# Side-chain replacements in an antibody Fv directed at a helix-turn-helix protein

A phenylalanine on a target helix gathers side chains from both antibody chains around its ring, close to a cluster of charged residues. The target is a helix-turn-helix domain-containing protein from Actinomycetes, and the binder is a 227-residue antibody Fv. Every structure, gain, loss and neutral effect described here is computed rather than measured.

Target sequence: MEDYTDDKWITRQELADRYGVPVKTPAEWASKGTGPRYAKFGRHVRYRLSDVIDWERKQFAHDKRDTA

Starting Fv: VH: QVQLQESGPGLVKPSQTLSLTCSFSGFSLSDETNAVGWIRQPSGKGLEWLAHIGSKDDKSYNPSLKSRLTISKDTSKNQVSLKITSVTAADTAVYFCAHLHFPVNIFDYWGQGTLVTVSS VL: DIQMTQSTSSLSASVGDRVTITCRASQSIYKVLNWYQQKPGKAVKLLIYYASDLESGVPSRFSGSGSGTDYTLTISSLQQEDFATYFCQQGYTSPRTFGQGTKLEIK

Computed backbone of the complex, before any changes:
């Protein structure tokens, strides 16, 4: 519970900026259940950076099989 | 096998527009997991990311150069193009195109690079 | 922008040596750090991603480590084909930025 002080939380816009895409892109991922895990704080969506990185690692490993 | 190859003019005069083409094979921009980016390297210096473009025409530009950069794609020809306007000697560099696994920021396959010299 | 610094621009070493190349970020990048190998006239090769993950086809003598702002690439027993320039790159945020490179030369 108190261990989250060193983890970073980002907004959906910050996630979109990270990838250089419109904010609708990660919104579509969330709707389809294909993106990183997120939490809702009221109507605000937040992503834990460690969950984003875990998701990215899985995406990269998966896509390498498909591009080769 | 993934392969990318850059082509460019070799020599461009100051104030003109530099146009580059990346031709690739082994993947398609119709697949949303693929993107192509441009990176340059002035002689004896480090690498500078310029731009990338994904399958949904989603574009990202280095903010320091954004006003001079235009990236575009032709998915059916497996080509990505980059234009740099109003060039100066500072734009003299080897230009690389590279594959990017969307959405991650990892350039896993690169072309061999093409030298562009800006000189009068 | 996050600045990536490779404080050593050139290293001399012999075949069989253990070599360590360092990279420092201007702020924490949470291990989102990639390493690339560049040889003249050849395509740049991805070696390491996320600080320590070895790209497919890269020899096991290459390894990476680090966290926060400080990262290292290690070659455990240098081979003749390893003489090249090595770049780190942060993938944590836009714009993507690279270190200036470390050229590894034969002694």
């Amino acid at each position: 519970m108190e261990d989250y002080t060193d983890d970073k939380w980002i907004t959906r816009q910050e996630l979109a900026d990270r990838y250089g895409v419109p904010v609708k892109t990660p919104a579509e991922w969330a709707s389809k259940g294909t993106g990183p895990r997120y939490a809702k704080f009221g109507r605000h969506v937040r992503y834990r950076l460690s969950d984003v990185i875990d998701w990215e690692r899985k995406q990269f490993a998966h896509d390498k099989r498909d591009t080769a | 096998q993934v392969q990318l190859q850059e082509s460019g003019p070799g020599l461009v005069k100051p104030s003109q527009t530099l146009s580059l083409t990346c031709s690739f094979s082994g993947f398609s921009l119709s697949d949303e997991t693929n993107a192509v980016g441009w990176i340059r390297q002035p002689s004896g210096k480090g690498l500078e990311w310029l731009a990338h473009i994904g399958s949904k025409d989603d574009k990202s530009y280095n903010p320091s150069l954004k006003s001079r950069l235009t990236i575009s794609k032709d998915t059916s020809k497996n080509q990505v193009s980059l234009k740099i306007t109003s060039v100066t000697a500072a734009d003299t560099a080897v230009y690389f195109c590279a594959h990017l696994h969307f959405p991650v920021n990892i350039f896993d396959y690169w072309g061999q690079g093409t030298l562009v010299t800006v000189s009068s | 922008d996050i600045q990536m610094t490779q404080s050593t621009s050139s290293l001399s070493a012999s075949v069989g040596d253990r070599v360590t190349i360092t990279c420092r970020a201007s702020q924490s990048i949470y291990k989102v750090l990639n390493w690339y190998q560049q040889k003249p006239g050849k395509a740049v090769k991805l070696l390491i991603y996320y600080a320590s993950d070895l790209e497919s086809g890269v020899p096991s003598r290459f390894s990476g480590s680090g966290s926060g702002t400080d990262y290292t690439l290690t070659i455990s027993s240098l081979q003749q084909e390893d003489f090249a320039t090595y770049f780190c790159q942060q993938g944590y945020t836009s714009p993507r930025t690279f270190g200036q490179g470390t050229k590894l030369e034969i002694k």

Numbering is sequential along each chain and follows no antibody scheme. The phenylalanine, target F60, initially meets heavy-chain H101, V104, I106 and D108 in CDR-H3, along with light-chain Y49. Each candidate is built on the template, meaning the best design so far.

## 1. Heavy-chain T33→E/H101→R

Heavy-chain T33 in CDR-H1 rests against target D63, while heavy-chain H101 touches target F60, D63 and K64. With the template as reference, predicted affinity following both replacements is maintained, and neither is kept.

The arginine forms a salt bridge with target D63, but the glutamate puts a negative charge near that same carboxylate. Attraction and repulsion may roughly cancel.

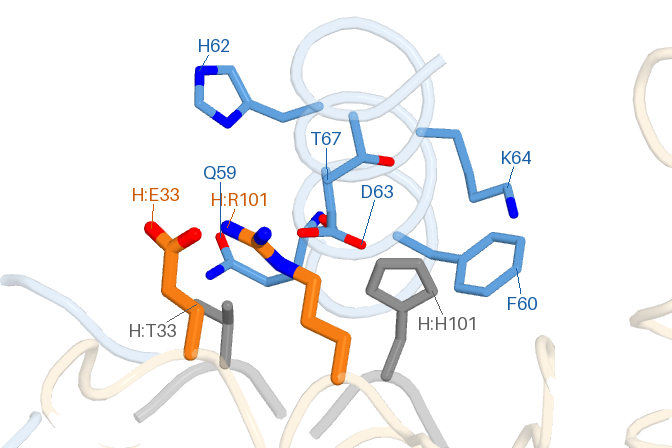
Heavy-chain T33→E/H101→R near target F60, D63 and K64, with old side chains gray, new ones orange and target residues blue. Dashes in these pictures mark polar contacts in a single prediction; a bond that most other predictions lack is treated as absent in the text.

## 2. Heavy-chain T33→E/I106→L

The replacement beside target D63 is now paired with one at heavy-chain I106, which lies against target F60. Interaction with the target is expected to be unaffected, and the template stands.

Leucine preserves the ring contact, suggesting that either aliphatic shape fits. The glutamate again sits near a like charge, without evident net cost.

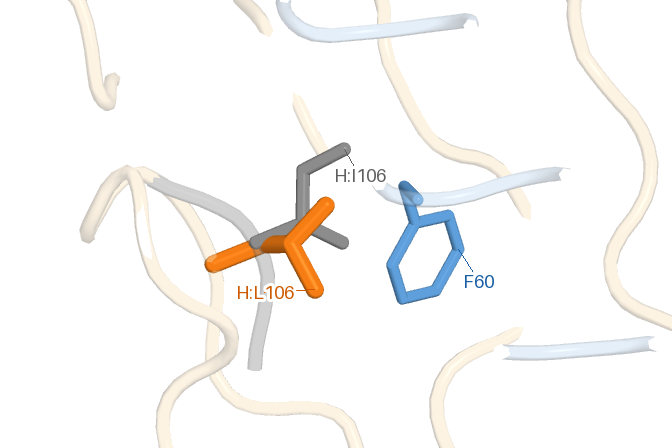
Heavy-chain I106→L beside target F60.

## 3. Heavy-chain F102→Y/light-chain Y50→G

Heavy-chain F102 in CDR-H3 touches target V21. Light-chain Y50 in CDR-L2 lies across target I53 and R57 and hydrogen-bonds to target E56. Modelled engagement wanes in this candidate, which is discarded.

The new tyrosine still reaches target V21, whereas glycine only grazes target R57. Losing the light-chain ring and its hydroxyl is the likelier cause.

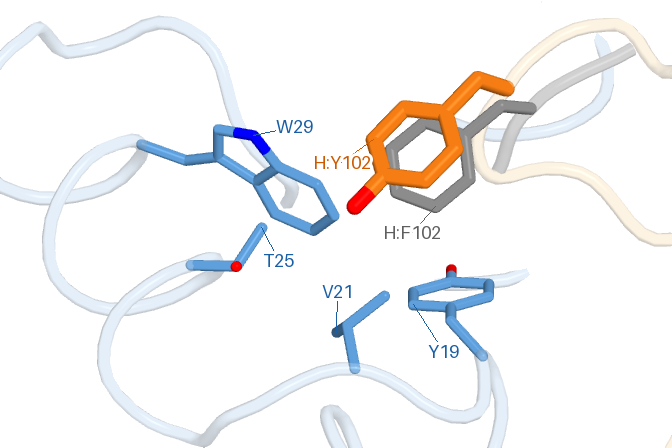
Heavy-chain F102→Y with target Y19, V21, T25 and W29.

## 4. Heavy-chain G26→D/F102→L

Heavy-chain G26 in CDR-H1 scarcely reaches target T67, and heavy-chain F102 leans on target V21. Once both are replaced, the Fv is predicted to bind neither more tightly nor more weakly, so the template remains.

The aspartate finds no stable partner, and leucine merely brushes target Y19. The original contact with target V21 therefore seems to contribute little.

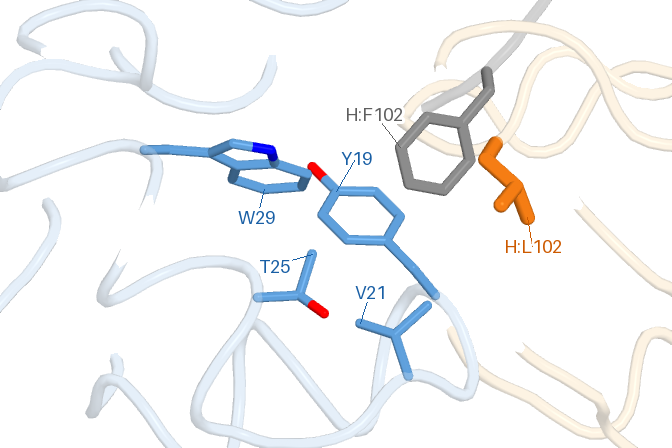
Heavy-chain F102→L with target Y19, V21, T25 and W29.

## 5. Heavy-chain P103→F/I106→L

Heavy-chain P103 in CDR-H3 sits among target Y19, W29 and W55, while heavy-chain I106 adjoins target F60. This candidate matches the template in computed binding and is not adopted.

Both new side chains keep their predecessors' partners. The target's aromatic cluster apparently has room for a larger ring, although here it brings no net benefit.

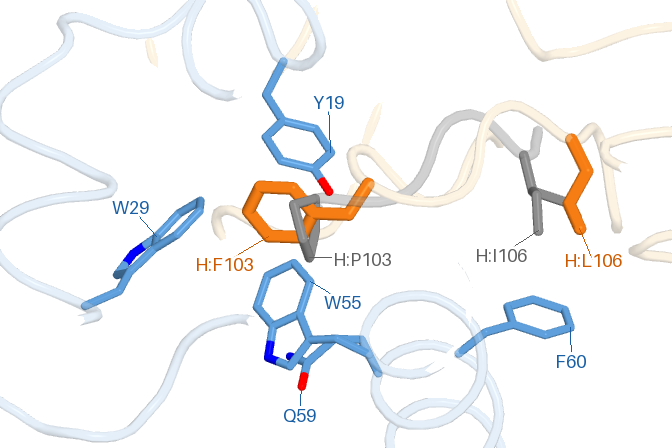
Heavy-chain P103→F/I106→L with target Y19, W29, W55 and F60.

## 6. Heavy-chain H101→R/N105→D

In CDR-H3, heavy-chain H101 contacts target F60, D63 and K64, and heavy-chain N105 lightly touches target R18. Predicted affinity decreases relative to the template, which is retained.

Arginine now hydrogen-bonds to the backbone of target Q59 and stays against F60 and D63, without the salt bridge of candidate 1. Aspartate still only skims target R18. Poorly paired charges may be costly to desolvate, but the contacts offer no clear explanation.

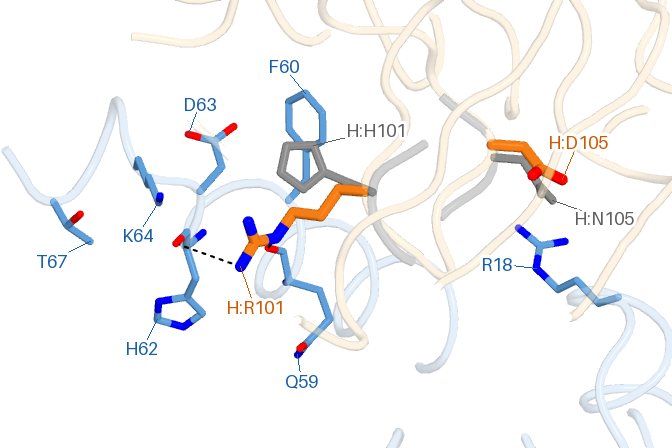
Heavy-chain H101→R/N105→D with target R18, Q59, F60 and D63.

## 7. Heavy-chain G54→N/P103→F

Heavy-chain G54 in CDR-H2 has no lasting target contact, and heavy-chain P103 meets target Y19, W29 and W55. Under these replacements, interaction is predicted to be favoured, and the candidate becomes the template.

Phenylalanine keeps the aromatic partners and adds target T25. Light-chain S94 gains a backbone hydrogen bond with target R18, while light-chain V32 leaves target I53. Fuller packing may help, but the same phenylalanine gives no gain in candidate 5. The asparagine, though still out of contact, could act indirectly.

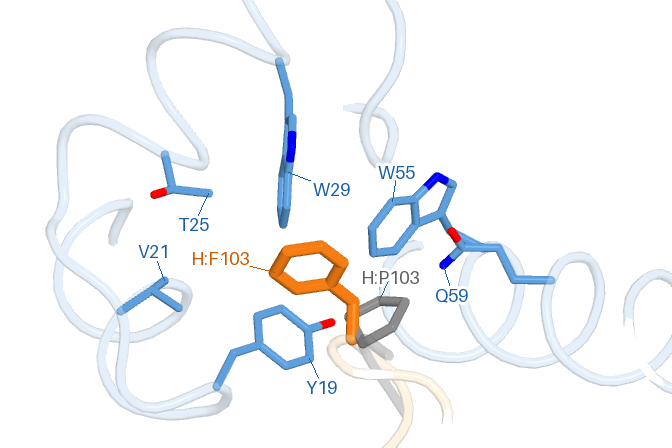
Heavy-chain P103→F among target Y19, T25, W29 and W55.

## 8. Light-chain K31→V/Y49→E

Light-chain K31 in CDR-L1 lies along target Y4, and light-chain Y49, a framework residue, flanks target F60. Computed engagement weakens, and both replacements are dropped.

Valine hardly reaches target Y4. Glutamate still touches target F60 and forms a salt bridge with target K64, but backbone hydrogen bonds at target R18 disappear. The new ion pair probably cannot repay these losses and the removal of an aromatic ring.

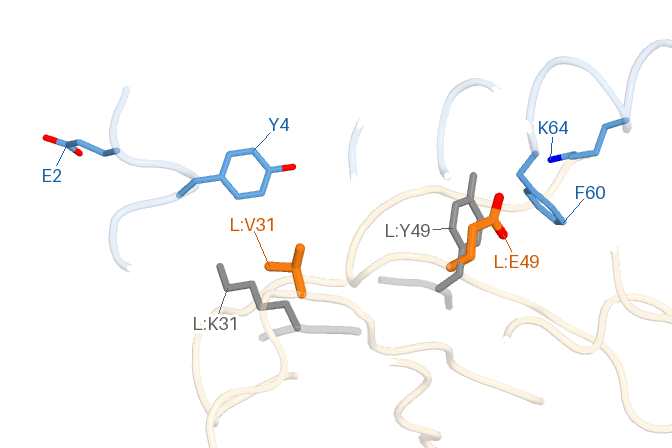
Light-chain K31→V/Y49→E with target E2, Y4, F60 and K64.

## 9. Heavy-chain T33→S/D108→F

In this template, heavy-chain T33 has no stable partner. Heavy-chain D108 touches target F60 and forms a salt bridge with target K64, but lies near the like charge of target D63. With both replacements, the Fv becomes a tighter binder in the model and is taken as the template.

Phenylalanine keeps the contact with target F60, and serine grazes target Q59 and H62. Heavy-chain S60 also gains a hydrogen bond to the backbone of target G20. Aromatic packing and relief of repulsion plausibly outweigh the lost salt bridge, though neither replacement is tested alone.

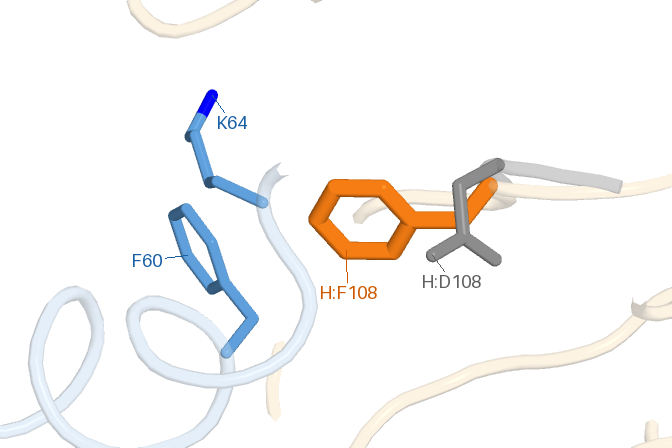
Heavy-chain D108→F beside target F60 and K64.

## 10. Heavy-chain N105→I/light-chain T93→V

Heavy-chain N105 and light-chain T93, in CDR-L3, hydrogen-bond to the target backbone at R18 and D17, respectively. The candidate underperforms the template in predicted binding and is set aside.

Isoleucine rests on target R18 and Y19, and valine on target D17. Neither side chain can form a hydrogen bond, so this stretch of backbone appears to prefer polar partners.

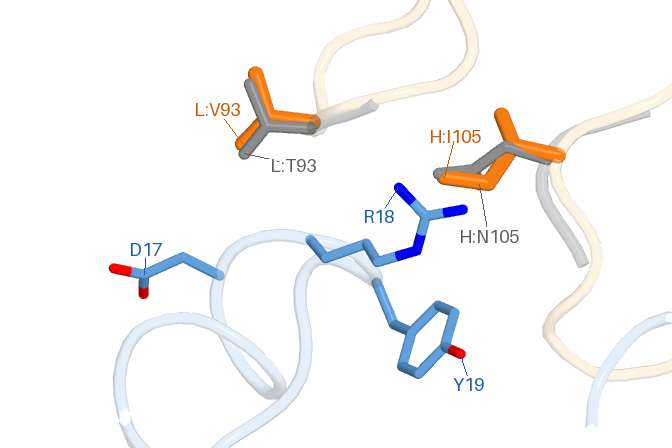
Heavy-chain N105→I/light-chain T93→V with target D17, R18 and Y19.

## 11. Heavy-chain F103→W/light-chain T93→Y

Heavy-chain F103 currently touches target Y19, V21 and W29, while light-chain T93 bonds to the backbone of target D17. Predicted affinity following these replacements decreases sharply, leaving the template in place.

Tryptophan keeps the same partners, but tyrosine makes no steady contact, and the bond to target G20 is also lost. The missing hydrogen bonds are a likely cause, perhaps compounded by the bulkier rings.

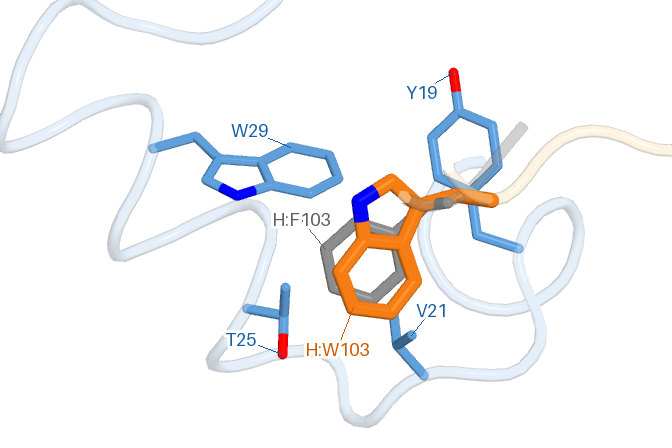
Heavy-chain F103→W with target Y19, V21, T25 and W29.

## 12. Heavy-chain F103→I/light-chain T93→W

The same binder residues, one against target Y19, V21 and W29 and the other bonded to target D17, receive different replacements. Interaction is expected to be disfavoured, and neither is carried forward.

The Fv shifts, with isoleucine meeting target Y19, E56 and F60, and tryptophan meeting target E14. As in the previous two candidates, hydrogen bonds to target D17 and G20 vanish. This pattern suggests that the small light-chain threonine matters, although it is never replaced alone.

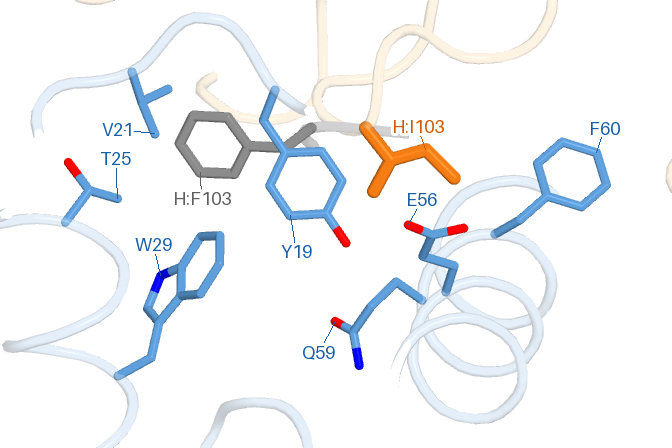
Heavy-chain F103→I with target Y19, W29, E56 and F60.

## 13. Light-chain Y50→W/D53→Q

Light-chain Y50 contacts target I53, R57 and F60 and hydrogen-bonds to target E56. Its CDR-L2 neighbour, light-chain D53, forms a salt bridge with target R57. Modelled engagement wanes greatly, and the template is kept.

Tryptophan retains only target R57 and F60, glutamine finds no partner, and the Fv changes position. The two lost polar interactions probably help to hold this loop against the helix.

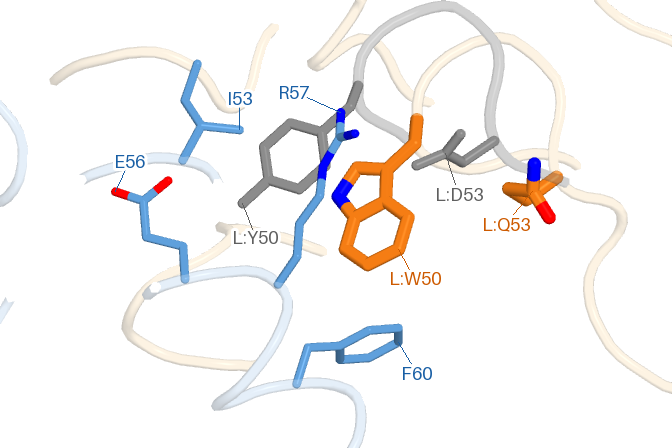
Light-chain Y50→W/D53→Q with target I53, E56, R57 and F60.

## 14. Heavy-chain S60→T/light-chain Y30→W

Heavy-chain S60 in CDR-H2 hydrogen-bonds to the backbone of target G20, and light-chain Y30 in CDR-L1 covers target K8 and L49. Once these replacements are introduced, the Fv is predicted to bind more tightly and becomes the template.

Both new residues preserve these interactions. Heavy-chain F103 regains target W55, while heavy-chain F102 moves from the target tryptophans back to target V21. The broader indole may cover more nonpolar surface, and threonine may steady the hydrogen bond, but their contributions cannot be separated.

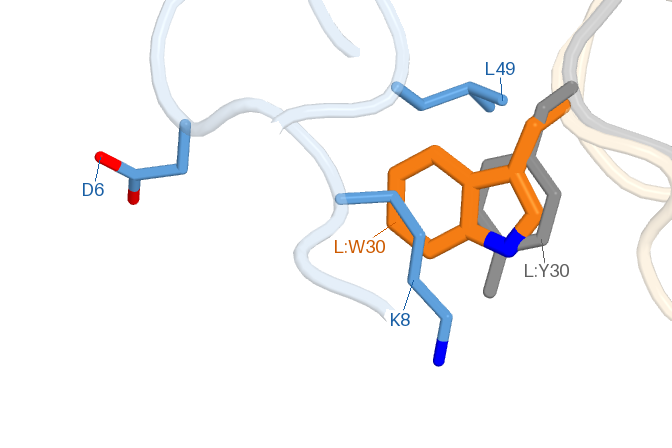
Light-chain Y30→W with target D6, K8 and L49.

## 15. Heavy-chain V104→H/F108→Y

Heavy-chain V104 fits against target E56, Q59 and F60, and heavy-chain F108 also touches target F60. This candidate falls far short of the template in computed binding and is not retained.

Tyrosine keeps its ring contact, but histidine has no stable partner. The Fv shifts and loses heavy-chain hydrogen bonds to target R18 and G20. The larger, more polar histidine probably fits poorly in the valine's place.

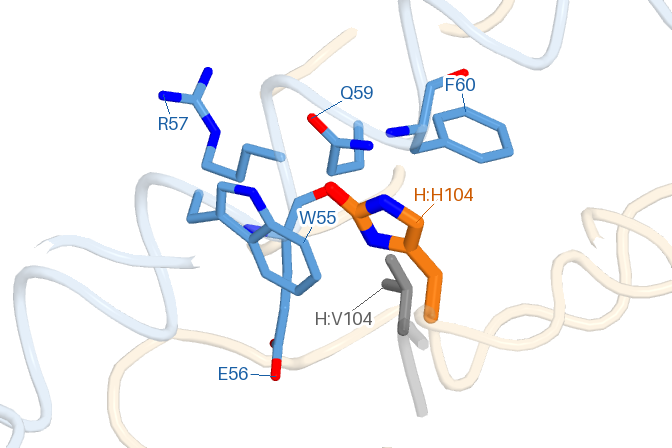
Heavy-chain V104→H with target E56, Q59 and F60.

## The final design and the target's preferences

Candidate 14 is the best overall, with far better predicted binding than the start and a confidently modelled interface. It carries heavy-chain T33→S/G54→N/S60→T/P103→F/D108→F and light-chain Y30→W.

Final Fv: VH: QVQLQESGPGLVKPSQTLSLTCSFSGFSLSDESNAVGWIRQPSGKGLEWLAHINSKDDKTYNPSLKSRLTISKDTSKNQVSLKITSVTAADTAVYFCAHLHFFVNIFFYWGQGTLVTVSS VL: DIQMTQSTSSLSASVGDRVTITCRASQSIWKVLNWYQQKPGKAVKLLIYYASDLESGVPSRFSGSGSGTDYTLTISSLQQEDFATYFCQQGYTSPRTFGQGTKLEIK

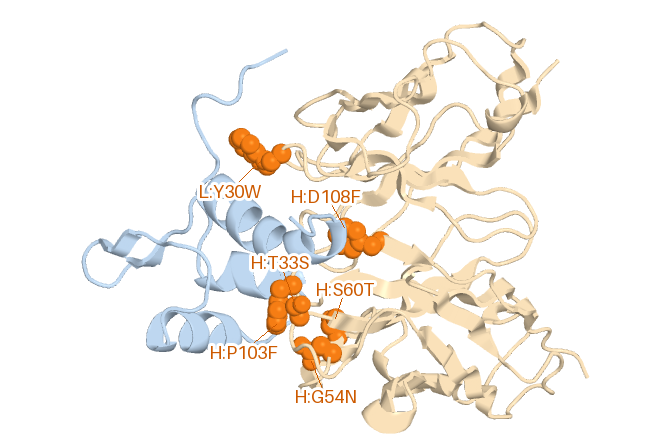
The whole final complex, with the target pale blue, the binder pale orange and side chains that differ from the start as orange spheres.

Because replacements come in pairs, preferences at single positions remain inferences. The predictions favour a largely nonpolar enclosure for target F60, formed by compact heavy-chain V104, isoleucine or leucine at heavy-chain 106, and the rings of heavy-chain F108 and light-chain Y49. They also favour heavy-chain F103 among target Y19, W29 and W55, and light-chain W30 over target K8 and L49. Heavy-chain 33 and 102 appear more permissive.

Around this packing, the predictions favour specific polar partners: light-chain Y50 for target E56, light-chain D53 for target R57, and the small hydrogen-bonding side chains of heavy-chain T60, heavy-chain N105 and light-chain T93 for the target backbone from D17 to G20. They argue against removing these bonds, substituting bulky or nonpolar side chains for the small polar ones, or placing a larger polar residue at heavy-chain 104.